Designing a minibinder against dTDP-glucose pyrophosphorylase

The target is dTDP-glucose pyrophosphorylase from Lactobacillaceae, possibly a single domain of it.

Target sequence: MDKVILDPNILRKYTLNKYIEAERKNRYIAADLKRKATAYARDVFLQAITYNVSFSWPTKLKFDWYLPDRRIDPDNWTFTQKFIFDGMQRAQIGKRVFLDNDNVKNIKGFDHDFYVDKENPRLEIYEMEVVHEI

Starting binder: QSPNVAQFDPNDFALLLFNAFKVAFEQASSDGEFEELVRQLGELKEEPARVGFAGAAFLKAKKANPGISDAALERVVREADREYLQ

Every structure and binding outcome here comes from computation, and nothing has been measured.

The first candidate gives the binder valine in place of Ala6 and glutamate in place of Ala72. Ala6 pairs its strand backbone with the target's Lys3 and Ile5 and rests against Ala48 and Val53, while Ala72 has no steady contact. Is this predicted to bind more strongly than the start, our working design?

Result: No, about equally. Valine keeps the pairing and adds contact with the target's Gln47 and Tyr51, without evident benefit. Only improvements are carried forward, so the working design stays.

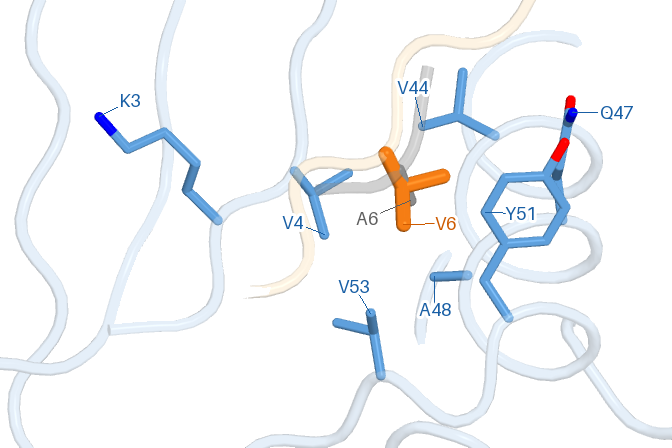
Valine in place of Ala6 near the target's Ala48, Tyr51 and Val53, with the old side chain gray, the new one orange and target residues blue. Throughout, dashed lines are the polar contacts of just the one model drawn; the text goes by what most predictions agree on, which may be fewer bonds.

Next come arginine in place of Val5, aspartate in place of Ala6 and isoleucine in place of Phe8. Val5 leans on the target's Lys3 and Ile5, and Phe8, in a loop, lies against its Tyr40, Asp43, Val44 and Gln47. What is the expected effect on binding?

Result: It is expected to fall sharply. The strand pairing disappears, and isoleucine reaches only the target's Gln47 and Tyr51. A charge in Ala6's largely nonpolar niche may be costly, though any of the three changes could contribute.

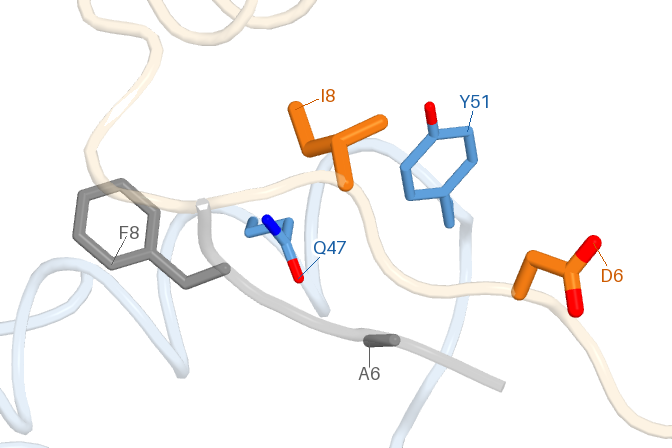
Isoleucine in place of Phe8 and aspartate in place of Ala6 by the target's Gln47 and Tyr51, with the old binder overlaid on the new pose.

Consider lysine in place of Val23 and isoleucine in place of Leu44. From the binder's first helix, Val23 touches the target's Thr50 and Ile93. From the second, Leu44 meets its Arg42, Leu46 and Arg90. Is predicted binding stronger or weaker?

Result: Much weaker. The binder shifts, lysine finds no steady partner, and isoleucine loses the backbone hydrogen bond to the target's Arg42. Charge probably suits the greasy patch poorly, and isoleucine's branching may fit badly too.

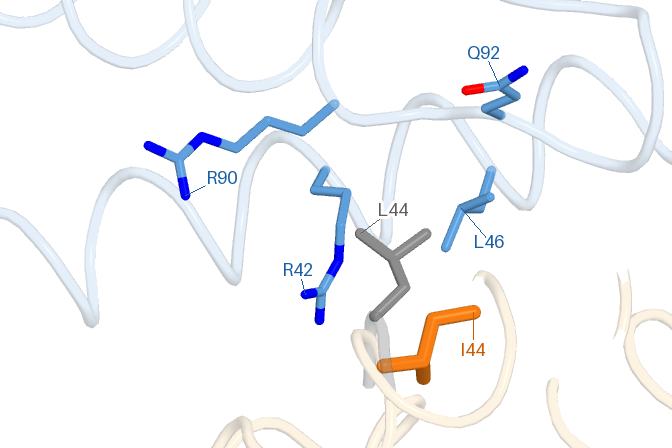
Isoleucine in place of Leu44 near the target's Arg42, Leu46 and Arg90.

Now take tyrosine in place of Phe8, valine in place of Ala20 and leucine in place of Gln27. Phe8 covers the target's Tyr40 patch. In the first helix, Ala20 grazes the target's Thr50 and Ile93, and Gln27 hydrogen-bonds to its backbone at Ile93 and Lys95. How does modelled recognition change?

Result: It improves, and all three changes enter the working design. Tyrosine keeps the ring's neighbours, valine and leucine both reach the target's Ile93, and leucine also meets Arg96. The binder's Gln7 and Asn19 gain hydrogen bonds to the target's Gln47. Better burial of Ile93 is a plausible cause, but no change is tested alone.

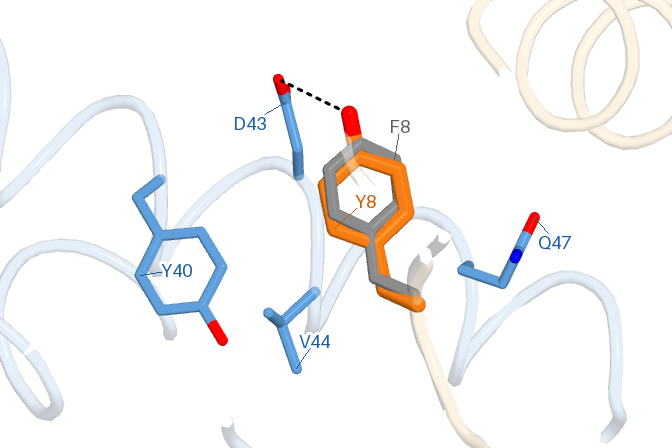
Tyrosine in place of Phe8 among the target's Tyr40, Asp43, Val44 and Gln47.

The next candidate has arginine in place of Asn4 and leucine in place of Lys45. Asn4, on the strand, hydrogen-bonds to the target's Asp2, Lys3 and Asn52. Lys45, on the second helix, forms a salt bridge with the target's Asp43 but sits near its positive Arg42. What would you expect this to do to binding?

Result: Probably strengthen it, and both changes join the working design. Arginine keeps the hydrogen bonds and adds a salt bridge to the target's Asp2. Leucine makes little contact, but the binder's neighbouring Leu44 gains packing against the target's Leu46 and Arg90. The new charge pair, relief from repulsion or both may help.

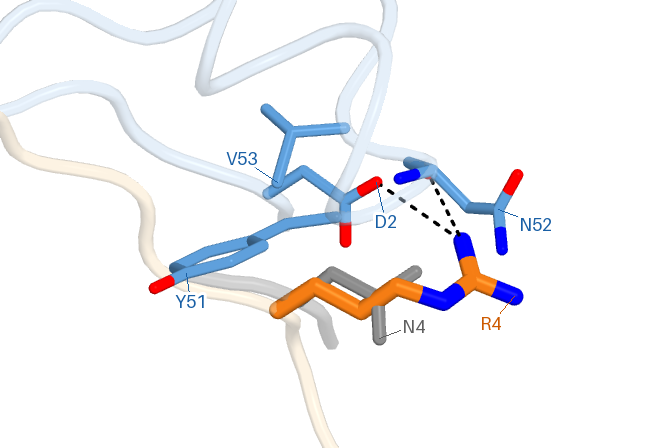
Arginine in place of Asn4 beside the target's Asp2, Asn52 and Val53.

Try lysine in place of Gln7 and tyrosine in place of Leu45. Gln7, just past the strand, touches the target's Ile5 and bonds through its backbone to Gln47. Leu45 only brushes the target's Arg42, Asp43 and Leu46. Is this predicted to bind more strongly than the working design?

Result: No, more weakly. Tyrosine gains a hydrogen bond to the target's Asp43, but the backbone bonds from binder positions 7 and 44 vanish. Those losses may outweigh the gain.

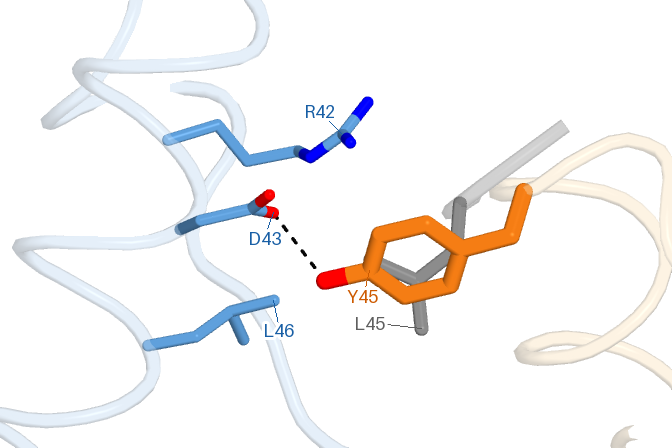
Tyrosine in place of Leu45 beside the target's Arg42, Asp43 and Leu46.

Suppose we put glutamate in place of Gln40 and glutamate in place of Ala71. Both lie on helices, Gln40 skimming the target's Gly94 and Ala71 making no steady contact. What effect on binding is expected?

Result: Essentially none. Neither glutamate gains a partner, so the charges probably just face solvent.

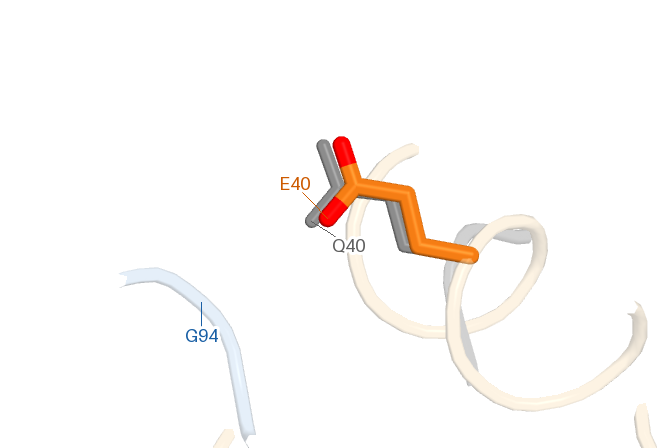
Glutamate in place of Gln40 near the target's Gly94.

Now the loop receives isoleucine in place of Gln7 and arginine in place of Tyr8. Gln7 touches the target's Ile5 and Gln47, and Tyr8 covers its Tyr40 patch. Is the computed binding stronger or weaker?

Result: Weaker. Isoleucine preserves the old contacts. Arginine forms a salt bridge with the target's Asp43 but leaves Tyr40, which suggests that a charge pair is a poor substitute for the ring.

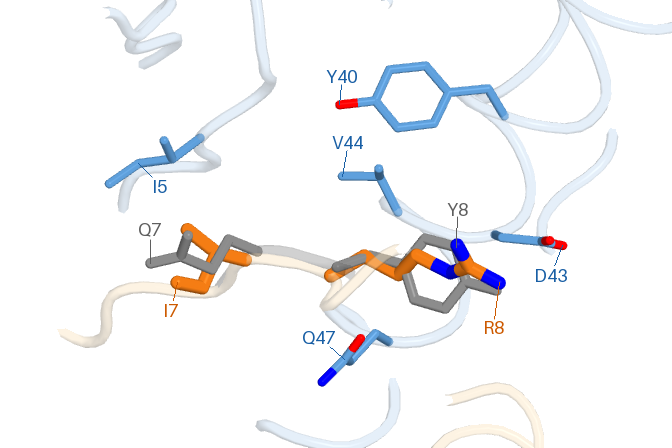
Arginine in place of Tyr8 and isoleucine in place of Gln7 near the target's Ile5, Tyr40, Asp43 and Gln47.

Take phenylalanine in place of Leu45 and tyrosine in place of Glu46. Leu45 has only glancing contacts, and Glu46, in the following loop, forms a salt bridge with the target's Arg35. How does predicted recognition respond?

Result: It is about unchanged. Phenylalanine settles against the target's Arg42 and Leu46, while the salt bridge goes. The effects may cancel, or both may be small.

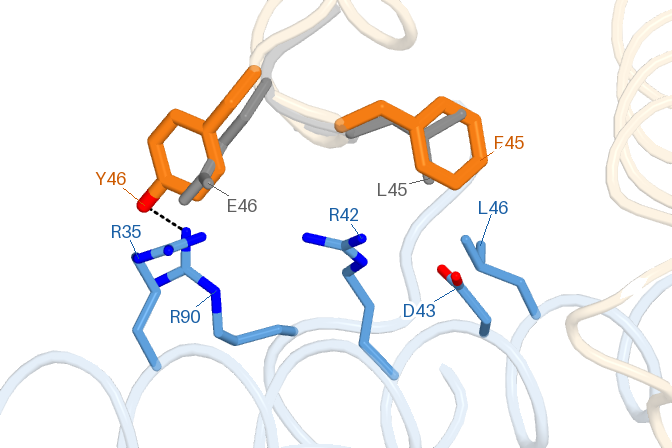
Phenylalanine in place of Leu45 and tyrosine in place of Glu46 near the target's Arg35, Arg42 and Leu46.

Here we have glycine in place of Ala6, leucine in place of Ala24 and tyrosine in place of Leu37. Ala6 sits against the target's Ala48, Tyr51 and Val53, while the two helix residues graze its Ile93 and Gly94 respectively. What would you expect for binding strength?

Result: Probably no change. Glycine loses the side-chain contacts but keeps the strand pairing, which seems to matter more. Leu24 reaches the target's Ile93 as the binder's Leu27 leaves it, and tyrosine finds no steady contact.

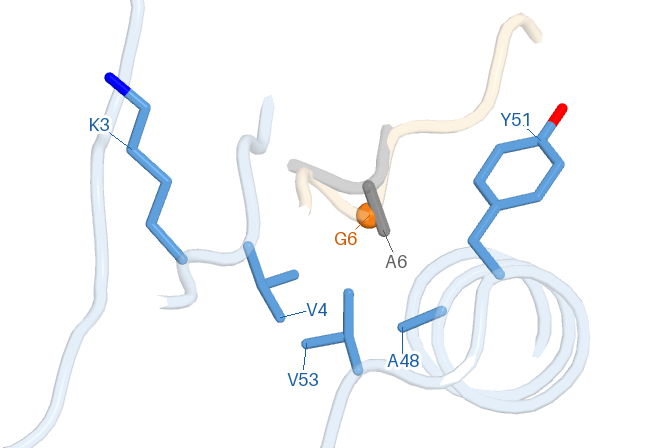
Glycine in place of Ala6 near the target's Lys3, Ala48, Tyr51 and Val53.

Another candidate carries glutamate in place of Pro3, phenylalanine in place of Leu16 and glutamine in place of Asn19. Pro3 touches the target's Met1. In the first helix, Leu16 meets the target's Asp43, Leu46 and Gln47, and Asn19 its Gln47 and Thr50. Is it predicted to outdo the working design?

Result: No, they are about equivalent. All three keep their partners. Glutamate adds a salt bridge to the target's Lys3, perhaps offset by the binder's Gln7 losing its bond to the target's Gln47.

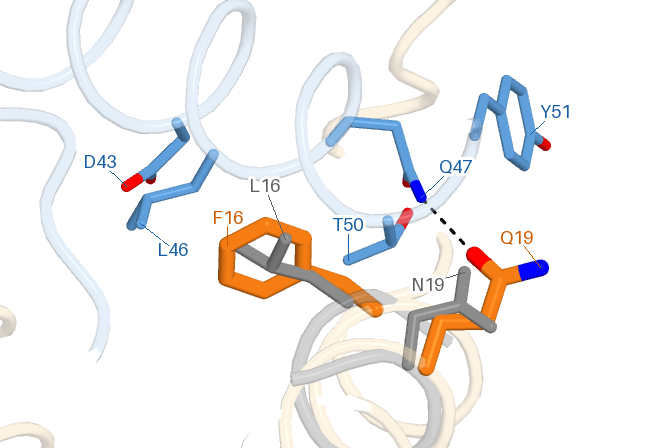
Phenylalanine in place of Leu16 and glutamine in place of Asn19 along the target's Asp43, Leu46, Gln47 and Thr50.

Consider tyrosine in place of Arg4 and aspartate in place of Leu27. Arg4 pairs with the target's Asp2, and Leu27 lies against its Ile93 and Arg96. What is the expected effect on binding?

Result: Little or none. Tyrosine gives up the salt bridge but keeps the backbone bonds to the target's Asp2 and Lys3, and aspartate forms a salt bridge with its Arg96. Both positions appear to accept quite different chemistry.

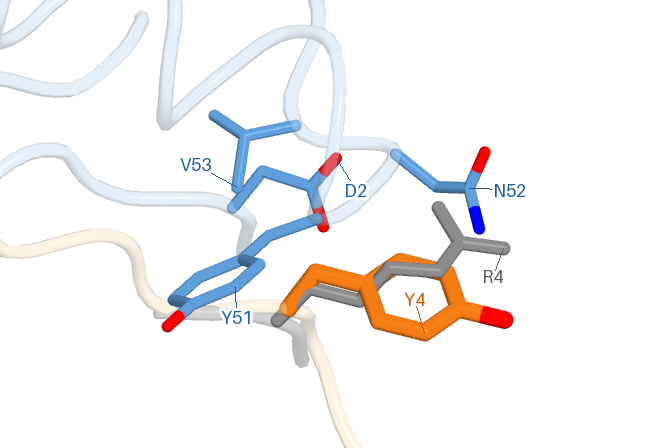
Tyrosine in place of Arg4 beside the target's Asp2, Asn52 and Val53.

Next are tryptophan in place of Leu15 and histidine in place of Leu37. These helix residues lie at the fringe, Leu15 near the target's Gln47 and Tyr51, and Leu37 near its Gly94. Is modelled binding stronger or weaker?

Result: Neither, it is about on par. Tryptophan hydrogen-bonds to the target's Tyr51 and histidine touches Gly94, but two hydrogen bonds to Gln47 disappear, possibly cancelling the gains.

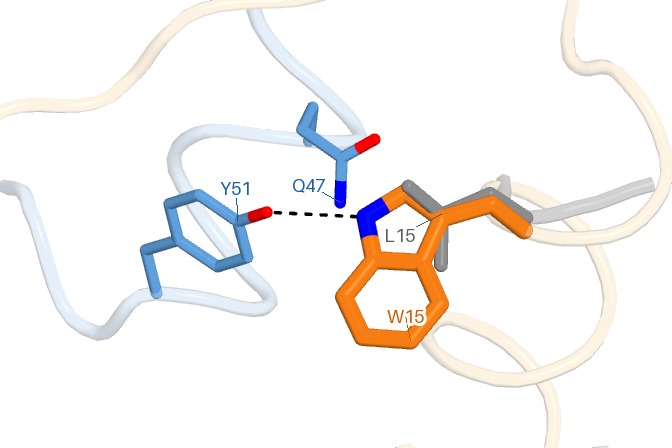
Tryptophan in place of Leu15 near the target's Gln47 and Tyr51.

Now combine arginine in place of Ala6, lysine in place of Tyr8 and tyrosine in place of Glu46. The old residues supply strand pairing, the ring on the target's Tyr40 and the salt bridge to its Arg35. What happens to predicted recognition?

Result: It worsens greatly. The pairing is lost, arginine strays to the target's Asn120 and Pro121, and lysine has no steady contact. Since Tyr46 was tolerated earlier, the long charged side chains at 6 and 8 are the likelier causes.

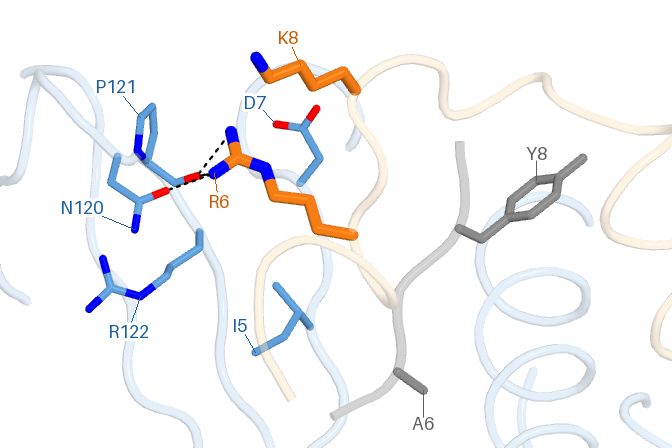
Arginine in place of Ala6 and lysine in place of Tyr8, with the target's Ile5, Asn120 and Pro121 and the old binder overlaid on the new pose.

Try histidine in place of Arg4 and tyrosine in place of Leu27, whose partners include the target's Asp2 and Ile93 respectively. What, if anything, would you expect binding to do?

Result: Probably nothing. Histidine replaces the salt bridge with a hydrogen bond to the target's Asp2, and tyrosine keeps leucine's neighbours. Arginine's charge seems dispensable.

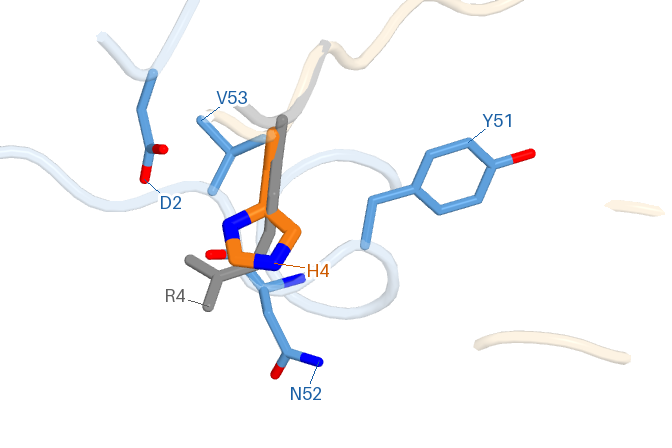
Histidine in place of Arg4 beside the target's Asp2, Asn52 and Val53.

Take phenylalanine in place of Tyr8 and alanine in place of Leu16. Both old residues touch the target's Asp43 and Gln47, with Tyr8 also on Tyr40 and Val44, and Leu16 on Leu46. Is the candidate predicted to bind more strongly?

Result: No, about equally. Phenylalanine keeps all four neighbours, suggesting that the hydroxyl is optional. Alanine loses leucine's packing and makes a backbone bond to the target's Gln47. The contacts do not explain why the lost packing costs so little.

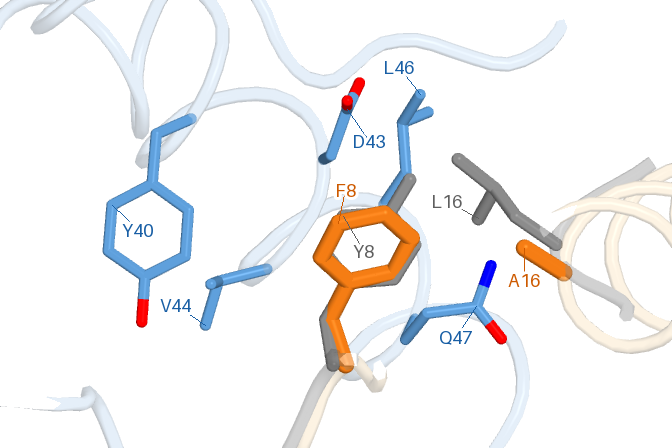
Phenylalanine in place of Tyr8 and alanine in place of Leu16 near the target's Tyr40, Asp43, Leu46 and Gln47.

Consider glutamine in place of Leu27 and arginine in place of Leu41. The two leucines reach the target's Ile93 from the first and second helices. What effect on binding is expected?

Result: A large expected drop. The binder adopts a different pose, with arginine against the target's Gln47, Thr50 and Tyr51. Position 27 held glutamine at the start and tolerates other residues, so a charge disrupting the nonpolar cluster at 41 is the likelier cause.

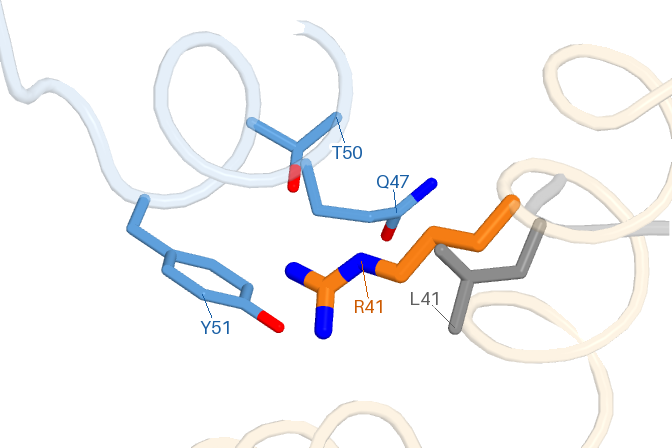
Arginine in place of Leu41 by the target's Gln47, Thr50 and Tyr51, with the old binder overlaid on the new pose.

The best design overall is the working design carrying Arg4, Tyr8, Val20, Leu27 and Leu45. It ranks far above the start, and its predicted interface is confident.

Final binder: QSPRVAQYDPNDFALLLFNVFKVAFELASSDGEFEELVRQLGELLEEPARVGFAGAAFLKAKKANPGISDAALERVVREADREYLQ

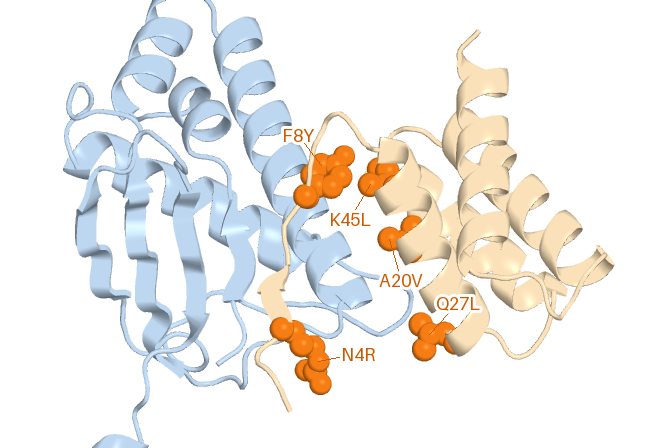
The whole final complex, with the target pale blue, the binder pale orange and side chains that differ from the start as orange spheres.

What does this target want? The predictions favor a short binder strand, positions 4 to 6, paired with the target's Asp2 to Ile5, with a small uncharged residue at 6. They favor phenylalanine or tyrosine at 8, against the target's Tyr40, Asp43, Val44 and Gln47. They also favor nonpolar side chains at 20, 23 and 41 around the target's Ile93, and leucine at 44 beside its Arg42, Leu46 and Arg90. Binder positions 4, 16, 27 and 46 are more forgiving, and leucine or phenylalanine serves at 45.

The predictions argue against charges at 6, 8, 23 and 41, and against trading backbone hydrogen bonds or ring packing for an extra polar contact at the rim. Because every candidate combines changes, these preferences for individual positions remain inferences.